The target is a bacterial ArsR family transcriptional regulator.

Target sequence: MRPLTDEQLINPILNCNSKIDILRVLVRAEEPLTGRRIALLGGISGRSCQLSLQALTEAGILIRKVVGRAHTYTLNRDHRLVREVVIPLFQTEDALVS

Starting minibinder sequence: HHESEERKRLIAAKKAIARGLLYEMGGLLLTSPKANKEMRERFQSLADALINAKNDPNVTVEELDPIIASFEENIAILKA

Predicted complex (target, then binder):
Amino acid sequence: MRPLTDEQLINPILNCNSKIDILRVLVRAEEPLTGRRIALLGGISGRSCQLSLQALTEAGILIRKVVGRAHTYTLNRDHRLVREVVIPLFQTEDALVS
Amino acid sequence: HHESEERKRLIAAKKAIARGLLYEMGGLLLTSPKANKEMRERFQSLADALINAKNDPNVTVEELDPIIASFEENIAILKA
Repeated sequence: MRPLTDEQLINPILNCNSKIDILRVLVRAEEPLTGRRIALLGGISGRSCQLSLQALTEAGILIRKVVGRAHTYTLNRDHRLVREVVIPLFQTEDALVS
Repeated sequence: HHESEERKRLIAAKKAIARGLLYEMGGLLLTSPKANKEMRERFQSLADALINAKNDPNVTVEELDPIIASFEENIAILKA
């Protein structure tokens, strides 16, 4: 099997940056957030944020719920990668900053 | 004064390097098919070590370099 193309590798890295910002926001959030609010808090363009939210939801990392006409997002805290990588990463980040 | 200031700058630089490697390893653990439970446990141990280093006003380069090396070793495996 051939490796991913440069564009495919570059796209995951760019999405990883937006994904990292989204995950940071959601680890710190005390309530479900809309995509618009996540983009604002993370300093992410609306389009990049929407693409990353879709990818993270499809991977099972986030839970999307419909509230009225809006989608809200939370971390799927039962997911192994969320417990073992995502939460520890950003809890460590917070400990290093404080 | 100069010696202490240069040491502080080197320690700060090593901490910044380790922080960047934390993000790189974390990202690879989310995406790499080579990621496994042992590597996720190692990630958590390295993260804890970095917190302990941050909280230690007397941390040395000799204490930071093994942390950096372990991050780099695991990153290489995850990328291979």

All structures and binding effects reported here are computed predictions, and none comes from measurement.

Against the target, the Gly27Ala + Lys37Glu form of the binder is predicted to perform worse than the starting design, which remains the running best. Position 27, in helix 1, makes no steady contact as either glycine or alanine. In helix 2, Lys37 forms a salt bridge with the target's Glu84, and glutamate turns this into a meeting of like charges, a plausible source of the loss.

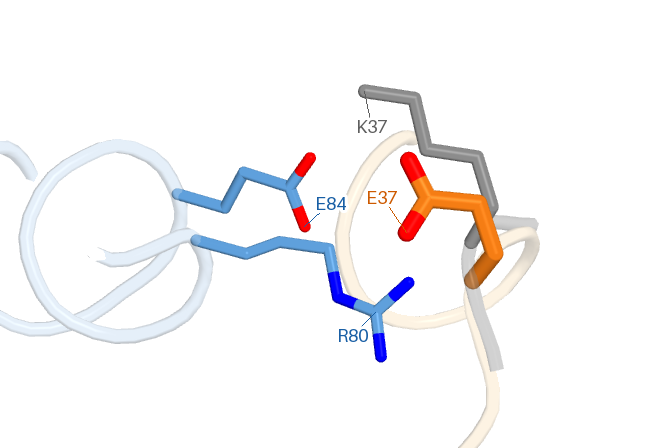
Lys37Glu beside the target's Arg80 and Glu84, with the old side chain gray, the new one orange and target residues blue. These views use one predicted model apiece and draw its polar contacts as dashes; the text counts only contacts that most of the models share.

With Arg40His + Gln44His in place, the binder is expected to fall far short of the running best. In helix 2, Arg40 lies against the target's Arg80, Glu84 and Val85 and pairs with the charge of Glu84, while Gln44 hydrogen-bonds to the Glu84 backbone and rests on the target's Pro88. Histidine may lack the reach for these contacts, but the variant has no reliable pose in which to check.

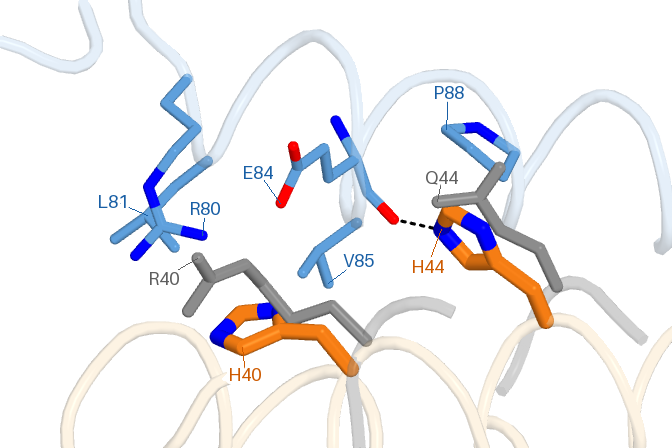
Arg40His + Gln44His near the target's Arg80, Glu84, Val85 and Pro88.

Leu30Phe + Lys54Ile appears strongly detrimental to predicted binding. Leu30, in helix 1, sits against the target's hydrophobic Leu81, Val85 and Val86. Lys54, in helix 2, lies along the target's Leu96 and hydrogen-bonds to the backbone of its Ser98. A rigid ring could crowd the first site, and isoleucine cannot donate a side-chain hydrogen bond at the second. The model cannot place this binder with confidence.

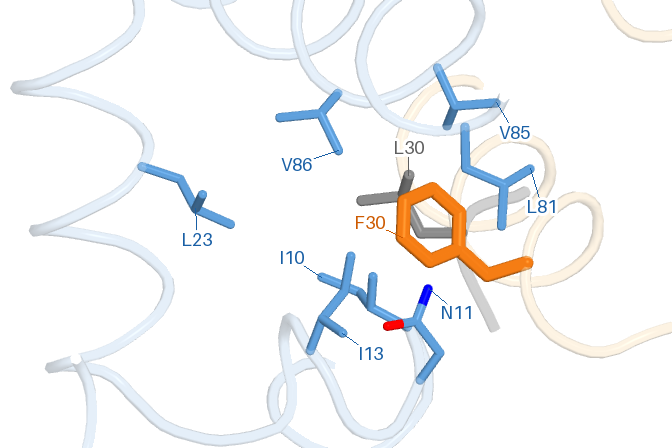
Leu30Phe among target residues including Leu81, Val85 and Val86.

A change is made to the binder: Phe43Leu. The computed outcome for binding is a steep decline. Phe43, in helix 2, covers the target's Val85 and Leu89, and with leucine no dependable pose is found. Since this replacement acts alone and keeps the hydrophobic character, the size or flat shape of the ring probably matters.

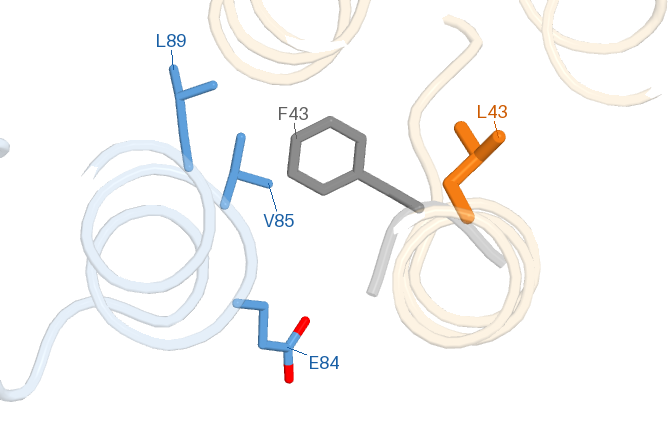
Phe43Leu, overlaid on the earlier pose, with the target's Glu84, Val85 and Leu89.

The Tyr23Lys + Leu30Lys form is predicted to perform far worse than the running best. Tyr23, in helix 1, packs against the target's Ile20, Leu89 and Glu93 and hydrogen-bonds to Glu93. Lysine might pair with that glutamate but offers no ring, and at position 30 it brings a charge to a nonpolar patch. Either could explain why the binder finds no clear position.

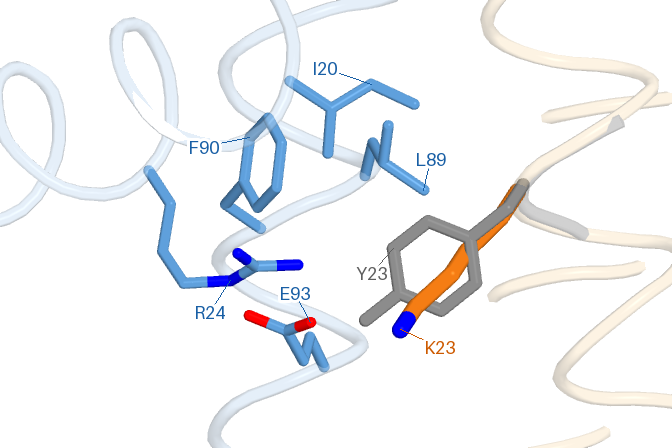
Tyr23Lys, overlaid on the earlier pose, near the target's Ile20, Leu89 and Glu93.

With Gly26Ala in place, the binder is predicted to outbind the running best. Gly26, in helix 1, only grazes the target's Val85, whereas the alanine methyl group packs against the target's Leu89. It probably fills a small hydrophobic gap, and alanine also favors a helix more than glycine does. The replacement is carried forward.

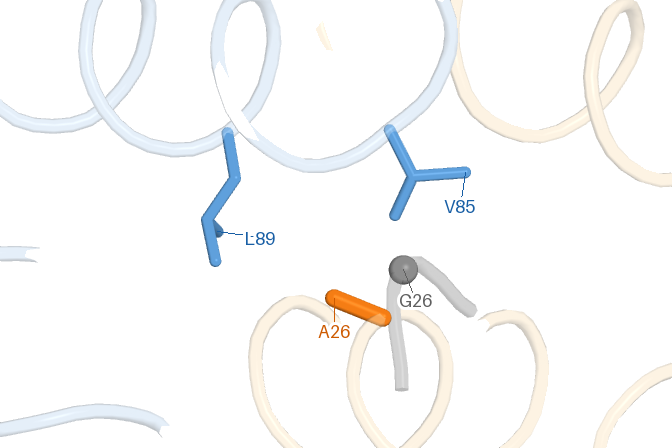
Gly26Ala with the target's Val85 and Leu89.

Leu30Trp + Phe43Ile + Gln44His appears highly detrimental to modelled binding, and yields no trustworthy pose. It puts a bulky ring where Leu30 meets the target's Leu81, Val85 and Val86, removes the Phe43 ring from the target's Val85 and Leu89, and alters the residue bonded to the backbone of its Glu84. Ring loss at position 43 might suffice, given Phe43Leu, but the effects are not separable.

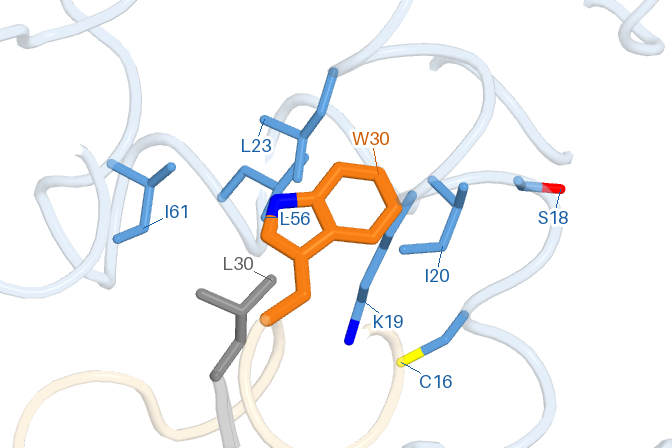
Leu30Trp, overlaid on the earlier pose, near the target's Lys19, Ile20, Leu23, Leu56 and Ile61.

Helix 1 receives Arg19Ile + Tyr23Trp + Leu28Val. The predicted outcome for binding is essentially no change, and the variant is not kept. Ile19 contacts the target's Leu96, as arginine does. Trp23 gives up the hydrogen bond to the target's Glu93 but packs against its Arg2, Ile20, Leu89 and Phe90, while position 28 trades the target's Ile13 for Glu7. Elsewhere, the binder's Leu30 gains the target's Ile13 and Leu14, and the Lys37 salt bridge disappears. Added packing may offset the lost polar contacts.

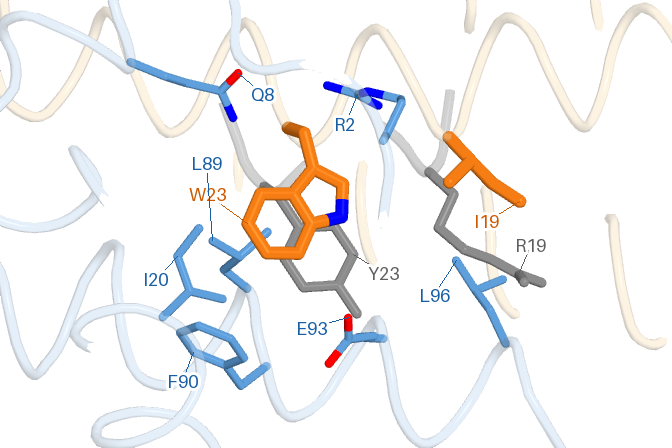
Tyr23Trp and Arg19Ile with the target's Arg2, Ile20, Leu89, Phe90, Glu93 and Leu96.

Against the target, the Arg40Asp + Ile51Thr + Lys54Gln form is computed to fare much worse than the running best. No convincing pose emerges. Aspartate would bring a negative charge toward the target's Glu84, and threonine adds a hydroxyl where Ile51, in helix 2, packs against the target's Thr92 and Ala95. Glutamine may not reproduce the bond from Lys54 to the backbone of the target's Ser98. Any of these could contribute.

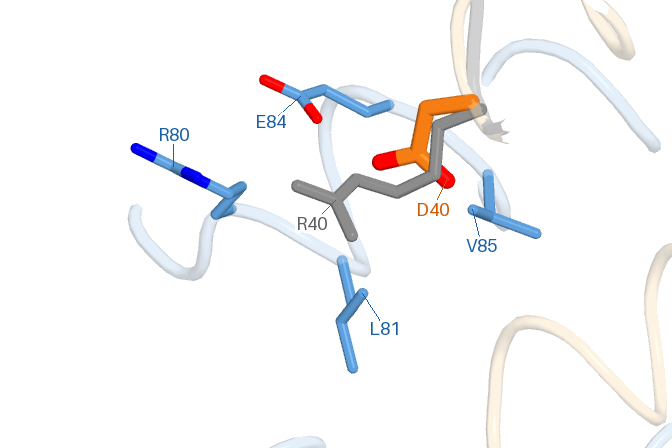
Arg40Asp, overlaid on the earlier pose, with the target's Arg80, Leu81, Glu84 and Val85.

With Leu29Ser + Arg40Asn in place, the binder is expected to underperform the running best by a wide margin. Leu29, in helix 1, and Arg40 both contact the target's Val85. Two short polar residues would cover that hydrophobic side chain poorly, and both are weaker helix formers, which may be why the complex is left without a well-defined arrangement.

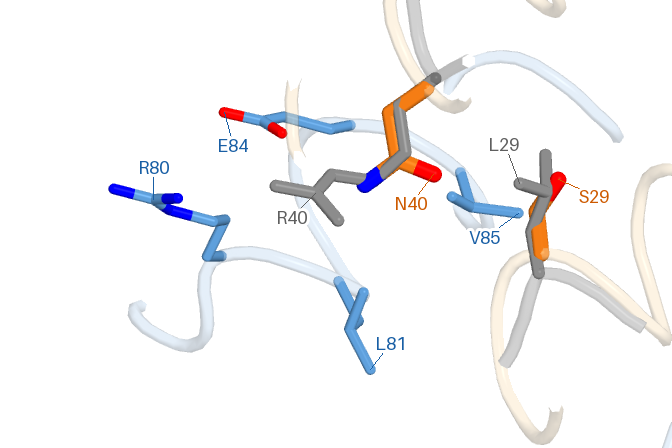
Arg40Asn and Leu29Ser, overlaid on the earlier pose, around the target's Arg80, Leu81, Glu84 and Val85.

Thr31Val + Arg40Ala appears beneficial to predicted binding, and both replacements enter the running best. In helix 1, Thr31 brushes the target's Ile13, and valine instead brushes its Lys19. Ala40 makes only slight contact with the target's Glu84 and Val85, giving up the salt bridge but also the like-charge approach to its Arg80. The bridge is evidently dispensable here. Relief of repulsion cannot be the whole account, since the variants with histidine, aspartate or asparagine also remove that charge. A small, helix-favoring residue may suit the site, although Val31 could share the credit.

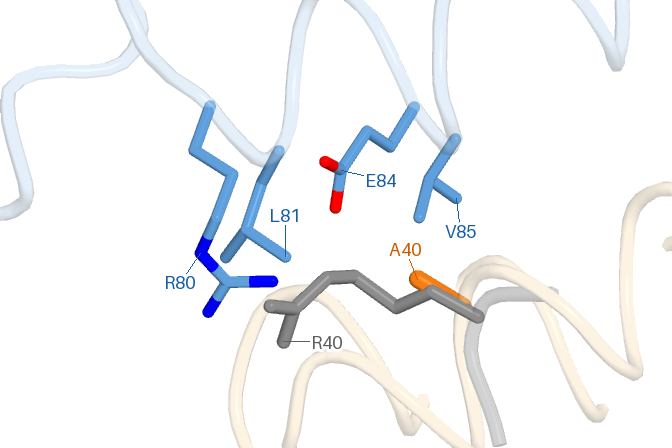
Arg40Ala with the target's Arg80, Leu81, Glu84 and Val85.

Gly27Ala + Lys37Glu is introduced into this new background. The computed outcome for binding is no appreciable change, and the pair is not adopted. Ala27 now packs against the target's Cys16 and Ile20. Lys37 by this stage only skims the target's Arg80 and Glu84, while Glu37 lies against Arg80 but close to the like charge of Glu84. With no salt bridge left to lose, the pair plausibly costs less than it does in the starting design.

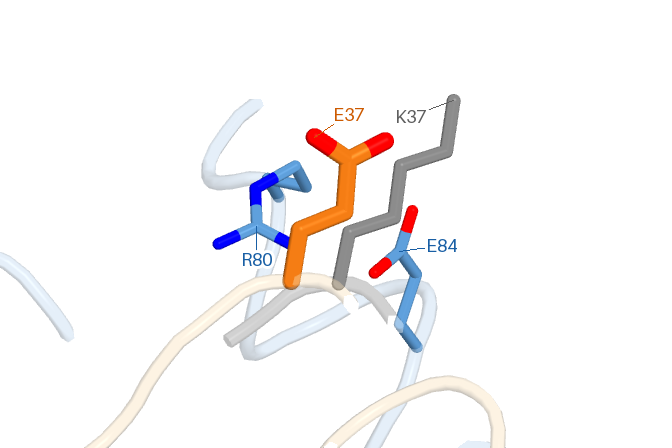
Lys37Glu with the target's Arg80 and Glu84.

The Ala35Gly + Ala40Arg + Ala47Ser form is predicted to perform far worse than the running best. Loop position 35 makes no steady contact before or after, and position 47, in helix 2, stays against the target's Thr92. Arg40 regains its salt bridge to the target's Glu84, along with its proximity to Arg80. The pose shifts: the binder's Leu30 loses the target's Val86, and Gln44 loses Pro88. The binder's Leu22 gains the target's Thr92, and Arg19 pairs with the target's Glu93 while approaching its positive Arg24. Added salt bridges thus need not compensate for a disturbed fit.

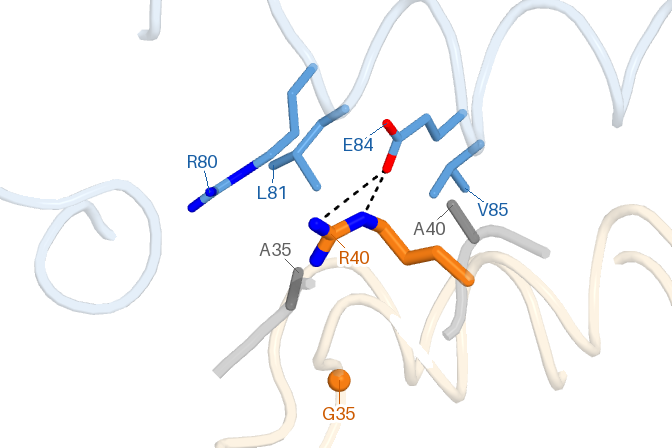
Ala40Arg and Ala35Gly with the target's Arg80, Leu81, Glu84 and Val85.

With Arg19Val + Leu22Ile + Leu30Tyr in place, the binder is expected to trail the running best badly. These helix 1 positions contact the target's Leu96, its Leu89, and its Leu81, Val85 and Val86, respectively. As in the other variants with a ring at position 30, the docking becomes uncertain. Crowding is a reasonable inference, though the two β-branched residues could also weaken the helix.

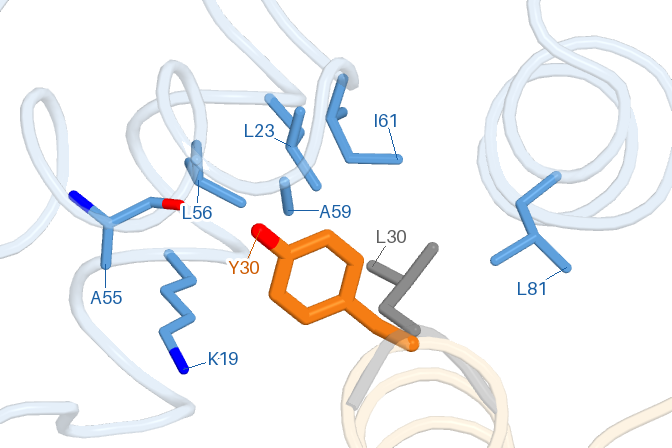
Leu30Tyr, overlaid on the earlier pose, near the target's Leu23, Leu56, Ile61 and Leu81.

Asn36Gln + Gln44Tyr appears severely detrimental to computed binding, leaving no credible pose. Asn36, in the loop, has only marginal contact with the target's Arg80. Gln44 seems the likelier cause, because tyrosine would struggle to reproduce its hydrogen bond to the backbone of the target's Glu84 while fitting against Pro88.

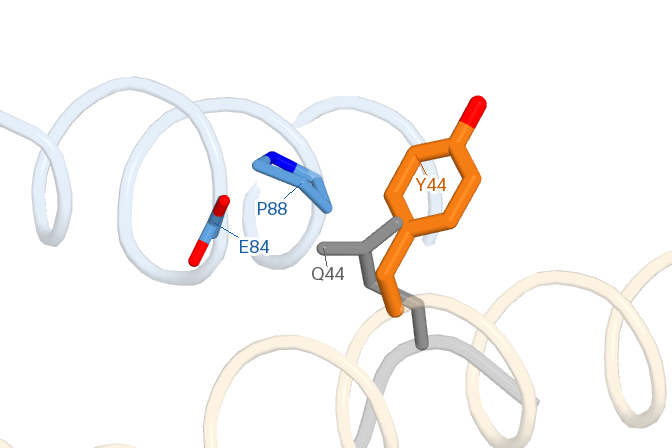
Gln44Tyr with the target's Glu84 and Pro88.

The binder is given Gly27Ala + Lys37Glu + Ile51Val. The predicted outcome for binding is an improvement, and all three are carried forward. Ala27 adds contact with the target's Ile20, Glu37 only brushes its Arg80, and the binder's Leu30 gains the target's Ile61. Position 51 moves from the target's Thr92 and Ala95 to Ala95 and Leu96. Because the first two replacements alone are neutral on the same running best, Ile51Val makes the difference in this combination, perhaps by letting the helices settle more closely.

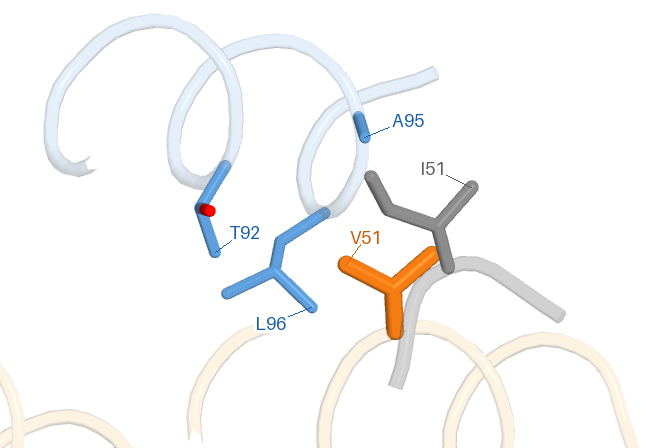
Ile51Val with the target's Thr92, Ala95 and Leu96.

Against the target, the Tyr23His + Leu50Ile form is predicted to do far worse than the running best. His23 keeps the contact with the target's Ile20 and the hydrogen bond to Glu93, but no longer packs against Leu89 or Glu93. Position 50, in helix 2, still meets the target's Leu96. New contacts from the binder's Ala27 to the target's Lys19, and from Leu30 to the target's Leu56, do not compensate. Alongside the tolerated Trp23, this suggests that ring coverage matters more than the hydrogen bond, although Ile50 may contribute.

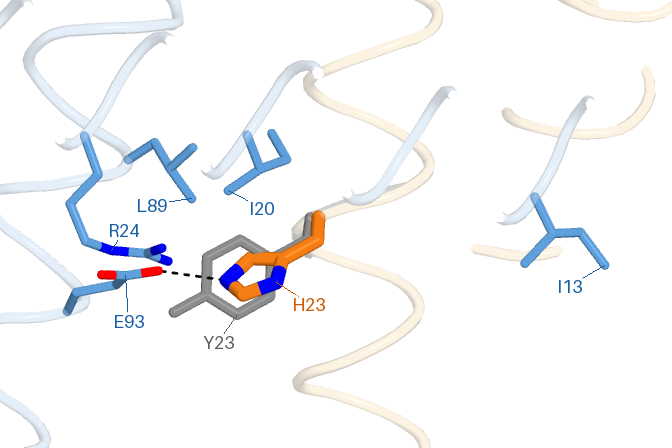
Tyr23His near the target's Ile20, Leu89 and Glu93.

With Lys54Arg in place, the binder is expected to underperform the running best. Arginine preserves the packing against the target's Leu96 and the hydrogen bond to the backbone of its Ser98, and adds another to the Leu96 backbone. The contacts do not explain the decline.

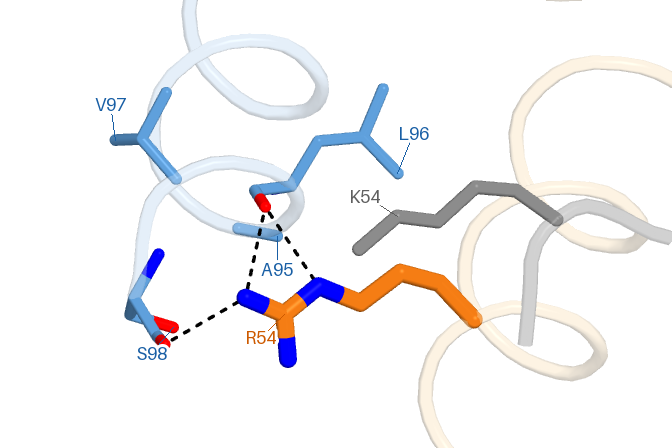
Lys54Arg with the target's Ala95, Leu96, Val97 and Ser98.

Ala27Phe + Val51Glu appears very detrimental to predicted binding, and the binder's placement is unresolved. Phenylalanine may be too large for the space where Ala27 meets the target's Ile20, and glutamate puts a charge where Val51 rests on the target's nonpolar Ala95 and Leu96. Neither is tested alone.

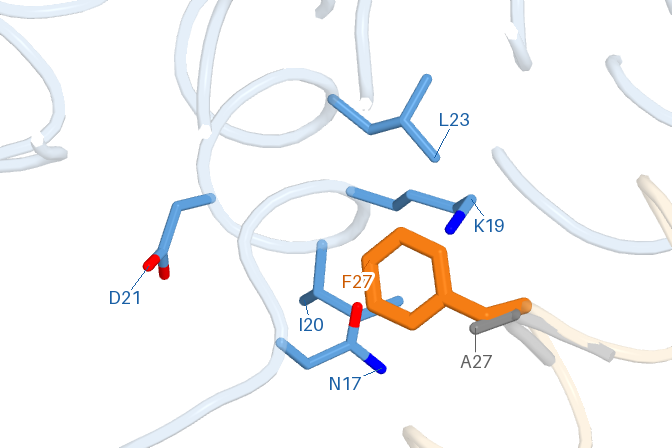
Ala27Phe, overlaid on the earlier pose, near the target's Asn17, Lys19, Ile20 and Leu23.

The best design overall carries Gly26Ala + Gly27Ala + Thr31Val + Lys37Glu + Arg40Ala + Ile51Val. It has a confidently modelled interface and is predicted to bind far better than the starting design.

Final sequence: HHESEERKRLIAAKKAIARGLLYEMAALLLVSPKANEEMAERFQSLADALVNAKNDPNVTVEELDPIIASFEENIAILKA

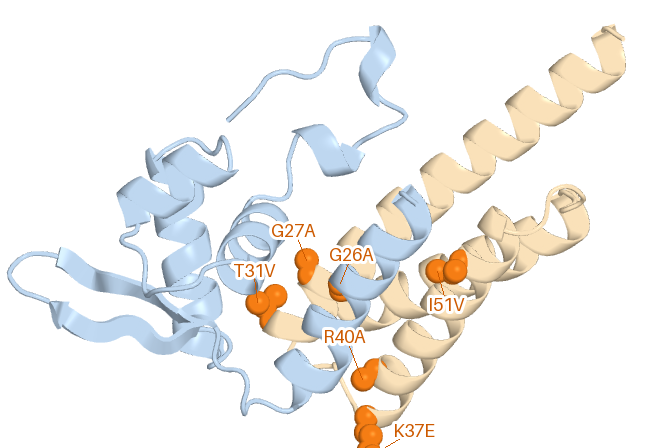
The whole final complex, with the target pale blue, the binder pale orange and side chains that differ from the start as orange spheres.

The predictions favor a binder whose two helices closely cover the target's hydrophobic surface, from Leu81, Val85 and Val86 through Leu89 to Ala95 and Leu96, together with Ile20. On the binder, they favor phenylalanine at position 43, a large aromatic residue at 23, and leucine at 30, with leucines retained at 22, 29 and 50. Small nonpolar residues complete the fit: alanine at 26, 27, 40 and 47, and valine at 31 and 51. The binder's Gln44 and Lys54 are best kept for their hydrogen bonds to the target's backbone, whereas salt bridges to the target's Glu84 are dispensable.

The predictions disfavor leucine at binder position 43 and arginine at 54, each tested alone. Less certainly, because the replacements come in combinations, they disfavor rings at 27, 30 and 44, a charge at 30, and polar residues at 29, 40 and 51. Close nonpolar fit appears to count for more on this target than additional salt bridges or hydrogen bonds.